# A minibinder against single-stranded DNA-binding protein

Target, single-stranded DNA-binding protein: MRSINRFTVAGNVGSVTSFNKAVKVSIAADRHWTNDAGKKETRTDWVTVTVFDDQAAWIKENVSKGQPVIAEGRINNSSYEKDGETIYTTDLVATTFNAFQVANANASD

Starting design, an 89-residue minibinder: DAAAPFSGKKGTLAEVRAVLREAERLLRRVERDRDAPDPETRRQIILLLRLMIREARRIIREAERAGGDGDLPSVDNARRTLRALAARQ

Predicted structure:
């Protein structure tokens, strides 16, 4: 059996934070349900994805809060040294990141 | 390099038209089908499909005004998006 390591998140861009060769993009993914009392409830899951290299540069210049977005990629574990400690992280590394333009005040057809 | 559904210069008008038809087909299925796990997930899928359809139509109009196939954008990102949206259906 071929192994599978994949995530998909679709939602709206929250923030774009630049780091040297990467960007981290938070994505608001809403969940809705009806509780035991029959009332409708909403929760926003904030999912941060990481994009590297040339796509990161493009995102830094072109992607803003609120845009509809879909991201796909793999779950990546890594580590780095800080103050003599090894810090372990889990990153959602997007290999596909598509942000969609919504009409703006200057839009023509 | 770009992180948009249509990007670069490696596509053709025929490919953009094919993606448009695929997106329209999926949109009709999602609008008819009530199997989505909740209304908000279904609404998000519909939103992304409508945005993709709008962009594809704009690209086609611009190419037709310019007299045909030039350096049109690649559809690879759009196709990956369609597969992802179809899998969530």
């Amino acid at each position: 059996m071929r192994s599978i390591n994949r995530f998909t998140v679709a939602g709206n861009v929250g923030s774009v934070t630049s780091f040297n060769k990467a960007v981290k993009v938070s994505i608001a993914a809403d969940r809705h349900w009806t509780n035991d009392a029959g009332k409708k409830e909403t929760r926003t899951d904030w999912v941060t994805v990481t994009v590297f290299d040339d796509q990161a540069a493009w995102i830094k210049e072109n992607v803003s809060k609120g845009q509809p977005v879909i991201a796909e990629g793999r779950i990546n574990n890594s580590s780095y040294e800080k103050d003599g400690e090894t810090i372990y992280t889990t990153d959602l590394v997007a290999t596909t990141f598509n942000a969609f333009q919504v009409a703006n005040a200057n839009a023509s057809d | 390099d770009a992180a948009a559904p249509f990007s670069g210069k490696k596509g053709t008008l025929a490919e953009v038209r094919a993606v448009l038809r695929e997106a329209e087909r999926l949109l009709r299925r999602v609008e008819r089908d009530r199997d989505a796990p909740d209304p908000e997930t279904r609404r998000q899928i519909i939103l992304l499909l409508r945005l993709m359809i709008r962009e594809a139509r704009r690209i086609i109009r611009e190419a037709e005004r310019a007299g045909g196939d030039g350096d049109l954008p690649s559809v690879d990102n759009a196709r990956r998006t369609l597969r992802a949206l179809a899998a969530r259906q």

The site spans several target strands and a neighboring helix. The binder's N-terminal loop lies against target Trp58, Ile59 and Phe97. Its second and third helices cover a hydrophobic patch formed by target Pro68, Ile70 and Phe100, and also reach the target's polar His32, Asn98 and Gln101.

All structures and binding outcomes here are computed predictions, with no measured affinities behind them. Each variant is made from the best design so far and compared with it.

## Helix 2 and the N-terminal loop

The first variant combines A2L, E40D and L51I, and it outperforms the starting design in silico. Binder Glu40, in helix 2, only rests against target His32. The shorter Asp40 touches both Arg31 and His32 and hydrogen-bonds to the histidine's backbone and side chain. Binder residue 2 still meets target Trp58, and residue 51 still meets Pro68 and Phe100, while binder Pro5 loses contact with target Asn98. The new hydrogen bonds are a plausible source of the gain, although no edit is isolated. All three carry forward.

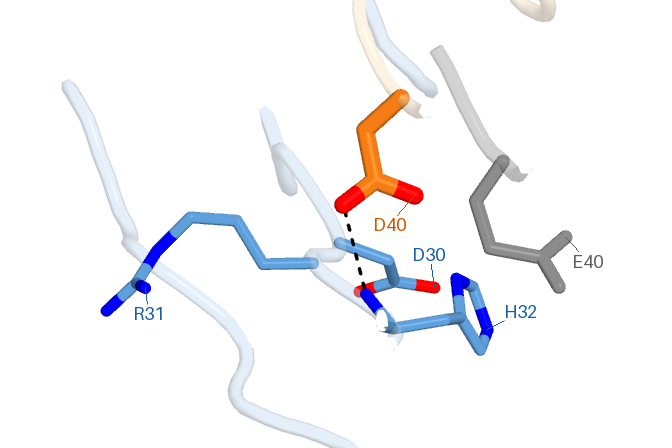
E40D beside target Asp30, Arg31 and His32, with the old side chain in gray, the new one in orange and target residues in blue. Throughout, dashed lines are the polar contacts of just the one model drawn; the text follows the consensus of the predictions, so the two can differ.

Pairing A3G with L85K brings a large predicted loss. The variant cannot be placed reliably on the target, so only the former contacts offer clues. Binder Ala3 nestles among target Trp58, Ile59 and Phe97 and shares a backbone hydrogen bond with Ala99, while binder Leu85, in helix 3, covers target Ile70. Glycine removes a methyl group and loosens the backbone, and lysine brings charge to a nonpolar contact. Either could be responsible, and neither is kept.

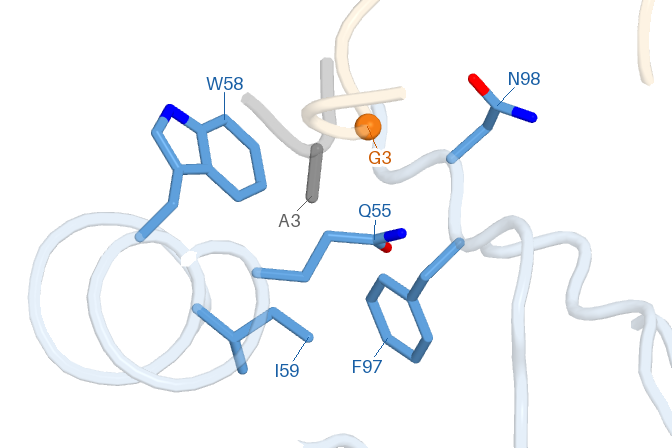
A3G with target Gln55, Trp58, Ile59, Phe97 and Asn98.

The single edit I51L yields a predicted gain. Restored to helix 2, leucine touches the same target residues as isoleucine, Pro68 and Phe100. Elsewhere, the backbone of binder Leu2 gains a hydrogen bond to target Gln55, and binder Thr81 comes against target Ile70. Leucine branches farther from the backbone and is generally more comfortable in a helix, which may let the binder settle better. Leu51 is retained, and the first variant's gain now appears to come from A2L, E40D or both.

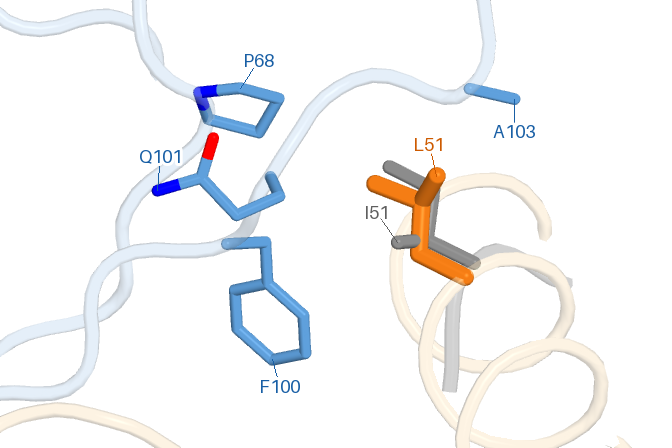
I51L near target Pro68, Phe100, Gln101 and Ala103.

With Q44M, L48V and L51M together, the design underperforms by a wide margin in silico. Before the edits, these helix 2 residues form a strip across the target: Gln44 on target Ala10, Leu48 on Ile70 and Phe100, and Leu51 on Pro68 and Phe100. Afterward, no dependable binding arrangement emerges. A shorter valine and two flexible methionines may spoil the fit of the strip, but their effects cannot be separated. The edits are dropped.

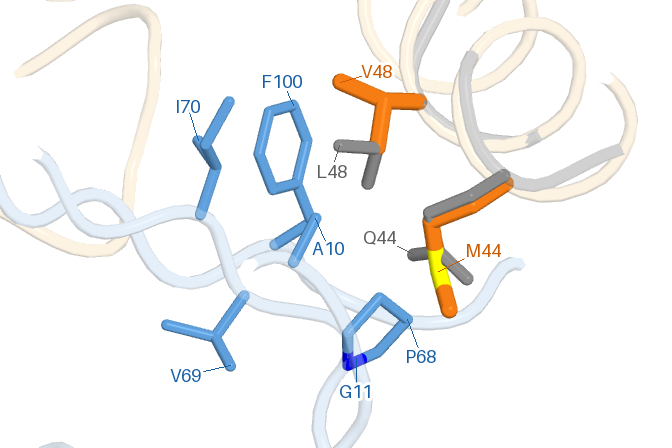
Q44M and L48V, laid onto the earlier design's pose, near target Ala10, Pro68, Ile70 and Phe100.

## Helix 3 and the target strands

N77K alone produces a large predicted loss. Binder Asn77, in helix 3, hydrogen-bonds through its backbone to target Asn98, whereas the lysine variant has no trustworthy placement. Lysine has the same backbone atoms, so that bond does not by itself explain the result. A long, charged side chain may simply be hard to accommodate this close to the target. Asn77 stays.

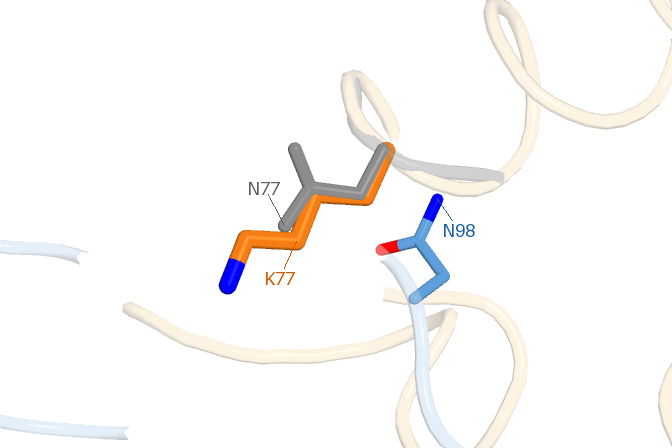
N77K, laid onto the earlier design's pose, beside target Asn98.

The next variant carries A3L, R54W and N77Y, and it underperforms severely in silico. Its position on the target is uncertain. Leucine adds bulk where binder Ala3 sits among hydrophobic target residues, tryptophan replaces the binder arginine that bonds to the backbone of target Gln101, and tyrosine puts a ring beside target Asn98. Crowding and the loss of a hydrogen bond are both reasonable suspects. None of the edits is kept.

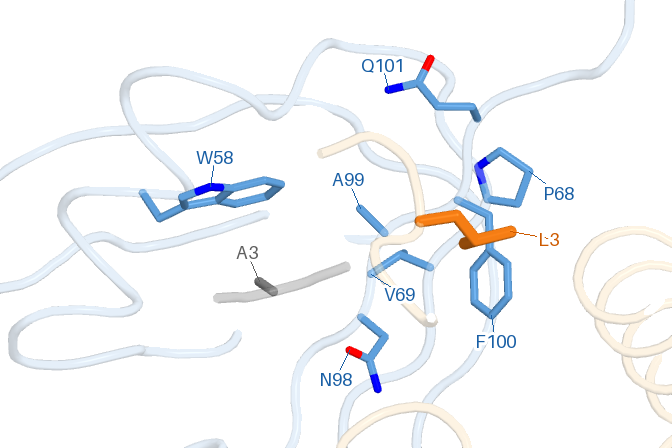
A3L, laid onto the earlier design's pose, among target residues including Trp58, Asn98, Ala99 and Phe100.

A84I gives a large predicted gain. Binder Ala84, in helix 3, only grazes target Ile70 and Glu72. Isoleucine sits firmly against both and extends to Thr96, although binder Thr81 loses its contact with Ile70. The larger side chain probably fills space that alanine leaves open, covering Ile70 and the nonpolar portions of its neighbors. Because this edit is made alone, the gain belongs to it, and Ile84 joins the best design so far.

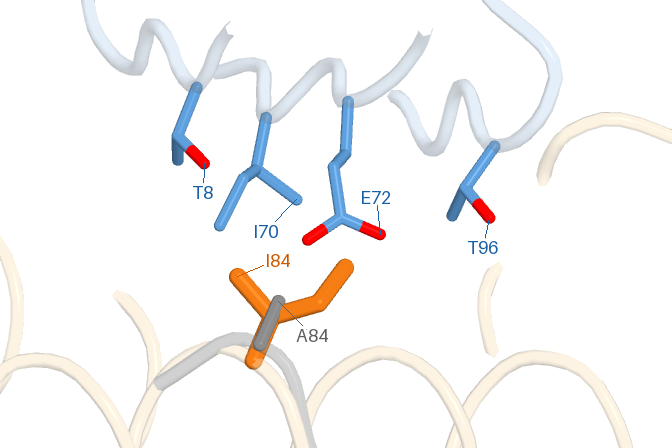
A84I with target Thr8, Ile70, Glu72 and Thr96.

## The polar edges and the hydrophobic patch

Combining D40E, R43K and R54G leads to a predicted loss. Binder Glu40 still touches target His32 but lacks aspartate's hydrogen bonds and its contact with Arg31. Binder Arg43 also bonds to His32, while binder Arg54 bonds to the backbone of target Gln101 and leans on Ala103. Their replacements make no lasting contact with the target. All three edits thus remove polar interactions from helix 2, and any of them may contribute. The variant is set aside.

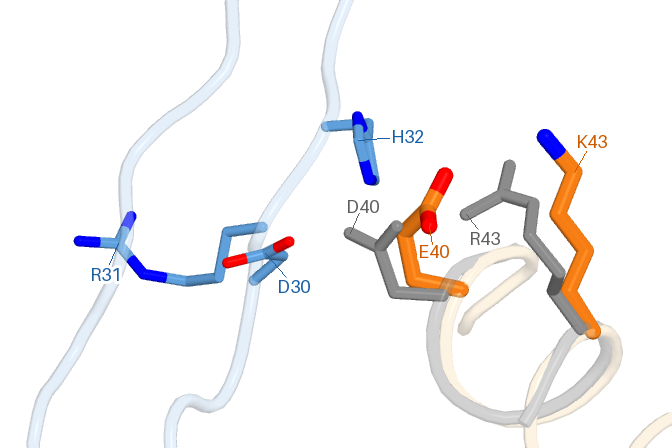
D40E and R43K beside target Asp30, Arg31 and His32.

The L48M variant underperforms heavily in silico. Binder Leu48 rests on target Ile70 and Phe100, and methionine keeps both partners while also reaching Ala10, Pro68 and Val69. The contacts therefore do not explain the loss. Methionine may cost more flexibility to hold in place, or match the surface less well than the compact leucine. Touching more of the target does not guarantee a better design, and Leu48 remains.

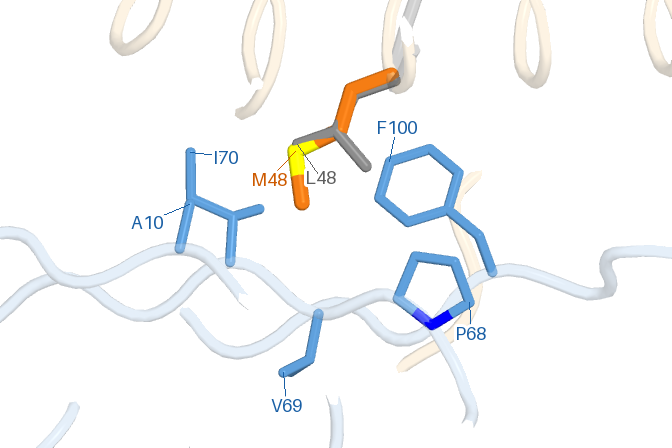
L48M with target Ala10, Pro68, Val69, Ile70 and Phe100.

## Around target Trp58 and Asn98

D1S leaves the predicted standing essentially unchanged. Binder Asp1 lies near target Asp54, which is also negatively charged. Serine removes that pairing and just brushes target Trp58, while binder Arg54 gains a hydrogen bond to the backbone of target Val102. The repulsion may matter little at a chain end, where movement and water can soften it. The edit is not adopted.

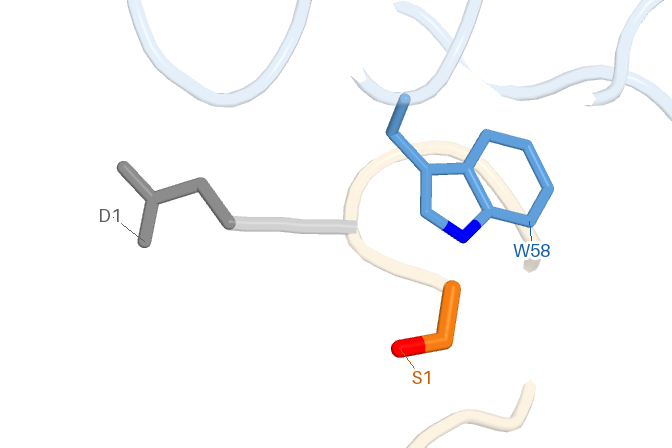
D1S near target Trp58, with the old binder laid onto the new pose.

A3L, P5E and I84N together incur a large predicted loss, and the resulting complex is too uncertain to interpret. Leucine again enlarges binder position 3. Glutamate replaces binder Pro5, whose ring lies against target Phe100, and asparagine puts a polar amide where binder Ile84 covers target Ile70, Glu72 and Thr96. Each could disturb a largely nonpolar contact, so the blame cannot be assigned. All are discarded.

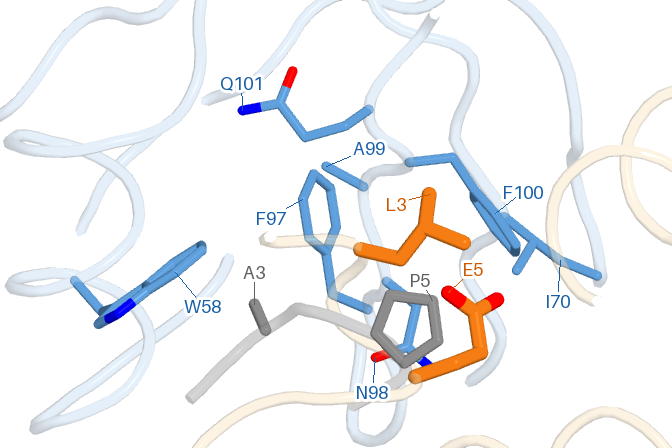
A3L and P5E, laid onto the earlier design's pose, near target Trp58, Phe97, Asn98 and Phe100.

A variant with L2W, D40N and L51Y greatly underperforms the best design so far in silico. It has no well-defined place on the target. Large aromatic rings replace the binder leucines facing target Trp58 and the Pro68 and Phe100 pair, and they may not fit. Asparagine preserves the size of binder Asp40 but changes its charge and hydrogen bonding beside target Arg31 and His32. The cause remains open, and the design stays as it is.

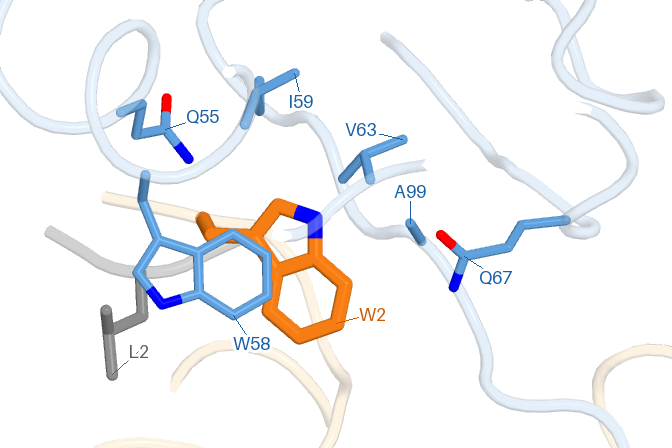
L2W, laid onto the earlier design's pose, among target residues including Gln55, Trp58 and Ile59.

For A3T, L51I and I84M, the result is a large predicted loss. All three binder positions keep their target partners, and Thr3 preserves the backbone bond to target Ala99 while adding a contact with Gln55. The contacts offer no clear explanation. Isoleucine has already fared worse than leucine at position 51, but a branched, polar residue at 3 or a more flexible one at 84 could add to the cost. These edits go no further.

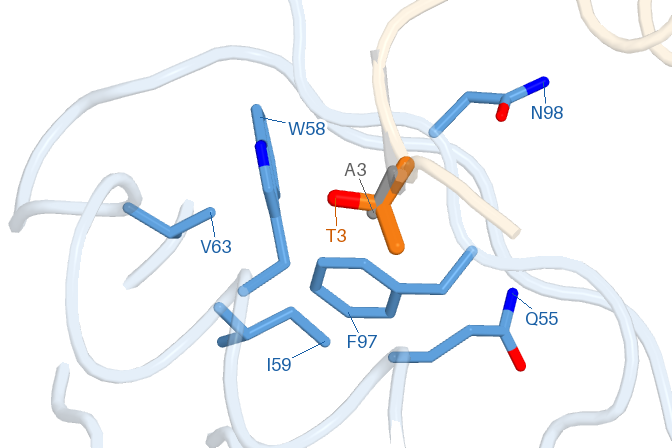
A3T with target Gln55, Trp58, Ile59, Val63, Phe97 and Asn98.

With L2A and A4E, the variant outperforms the best design so far in silico. Both binder loop positions remain against target Trp58, and Glu4 gains a hydrogen bond to target Asn98. That bond comes from the glutamate's backbone, which suggests a better-seated loop more than a direct role for its charge. Leucine is evidently not required at position 2, though neither edit can be credited alone. Both carry forward.

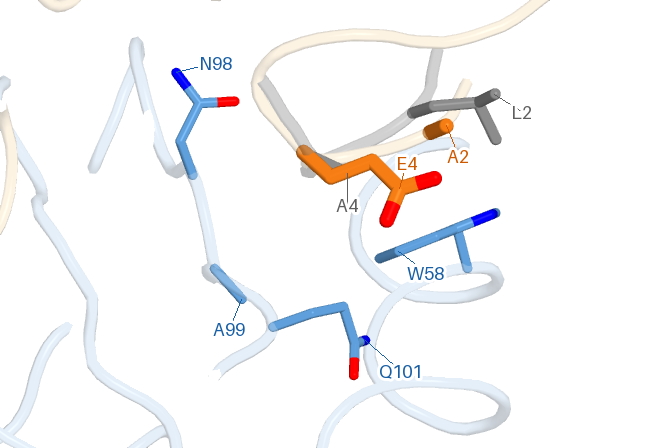
A4E and L2A near target Trp58, Asn98, Ala99 and Gln101.

Introducing P5N, D40E and N77Y causes a large predicted loss, with no reliable model of the bound state. The binder gives up the proline that meets target Phe100, the aspartate that bonds to His32, and the asparagine that now both touches and bonds to Asn98. D40E and N77Y have each appeared in an earlier losing combination, which casts suspicion on them without isolating either. The variant is dropped.

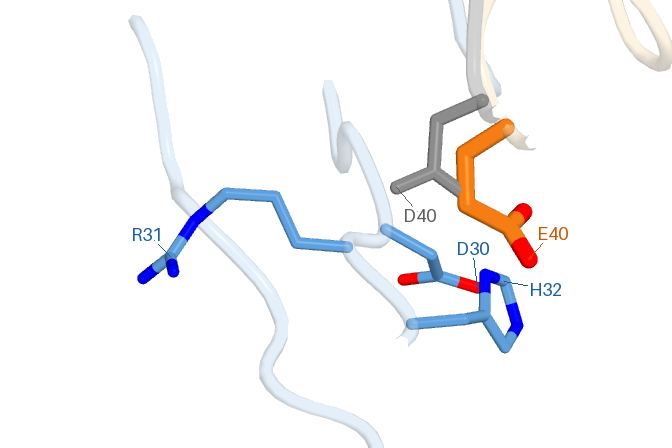
D40E, laid onto the earlier design's pose, beside target Asp30, Arg31 and His32.

The combination of A2L, T81H and R88N underperforms sharply in silico. Binder residue 2 stays on target Trp58. In helix 3, His81 keeps threonine's hydrogen bond to target Asn98 and adds contact with Ile70, but binder Asn77 loses its hold on Asn98. Binder Arg88 hydrogen-bonds to target Thr8, which the shorter Asn88 scarcely reaches. The histidine ring may displace helix 3 while R88N removes one of its anchors. None of the three is retained.

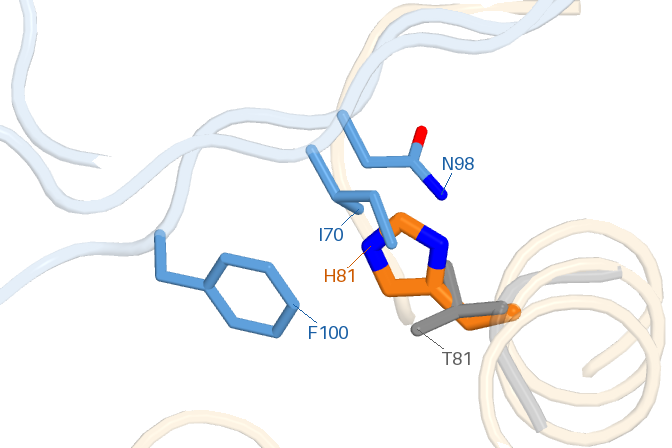
T81H with target Ile70, Asn98 and Phe100.

## The assembled interface

The best design overall is the one reached with L2A and A4E. It differs from the start by A4E, E40D and A84I, since positions 2 and 51 have returned to their original residues. It far outperforms the start in silico, and its interface is predicted with confidence.

Final design: DAAEPFSGKKGTLAEVRAVLREAERLLRRVERDRDAPDPDTRRQIILLLRLMIREARRIIREAERAGGDGDLPSVDNARRTLRILAARQ

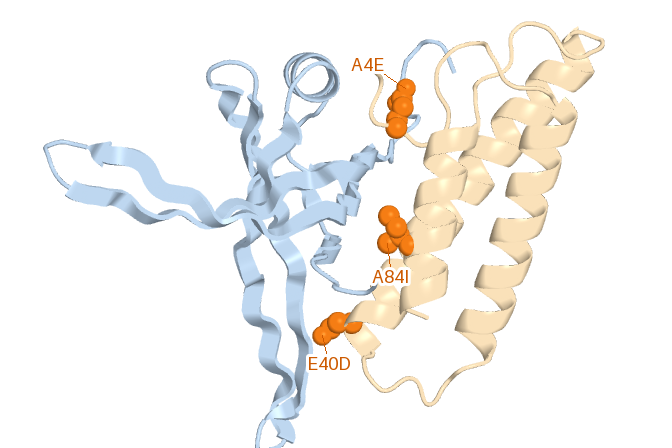
The final complex, with the target in pale blue, the binder in pale orange and the side chains that differ from the start as orange spheres.

On the target's Pro68, Ile70 and Phe100 patch, the predictions favor aliphatic side chains of particular shapes. Single edits support leucine over methionine at binder position 48, leucine over isoleucine at 51, and isoleucine over alanine at 84. Binder Met52 and Leu85 complete this surface.

Around it, the favored designs keep specific polar contacts: binder Asp40 with target His32, Arg54 with the backbone of Gln101 and Val102, Asn77 and Thr81 with Asn98, and Arg88 with Thr8. In the binder's loop, the preferred pattern is Ala2 and Glu4 against target Trp58, a small Ala3 bonded through its backbone to Ala99, and Pro5 against Phe100. Apart from Asn77, these preferences rest on combined edits and are less certain.

The predictions argue against lysine at 77 and, more tentatively, against resizing Ala3, placing rings at 51, 77 or 81, and putting polar side chains at 84 or 85. They favor a close fit with the surrounding hydrogen bonds intact over side chains that merely reach more of the target.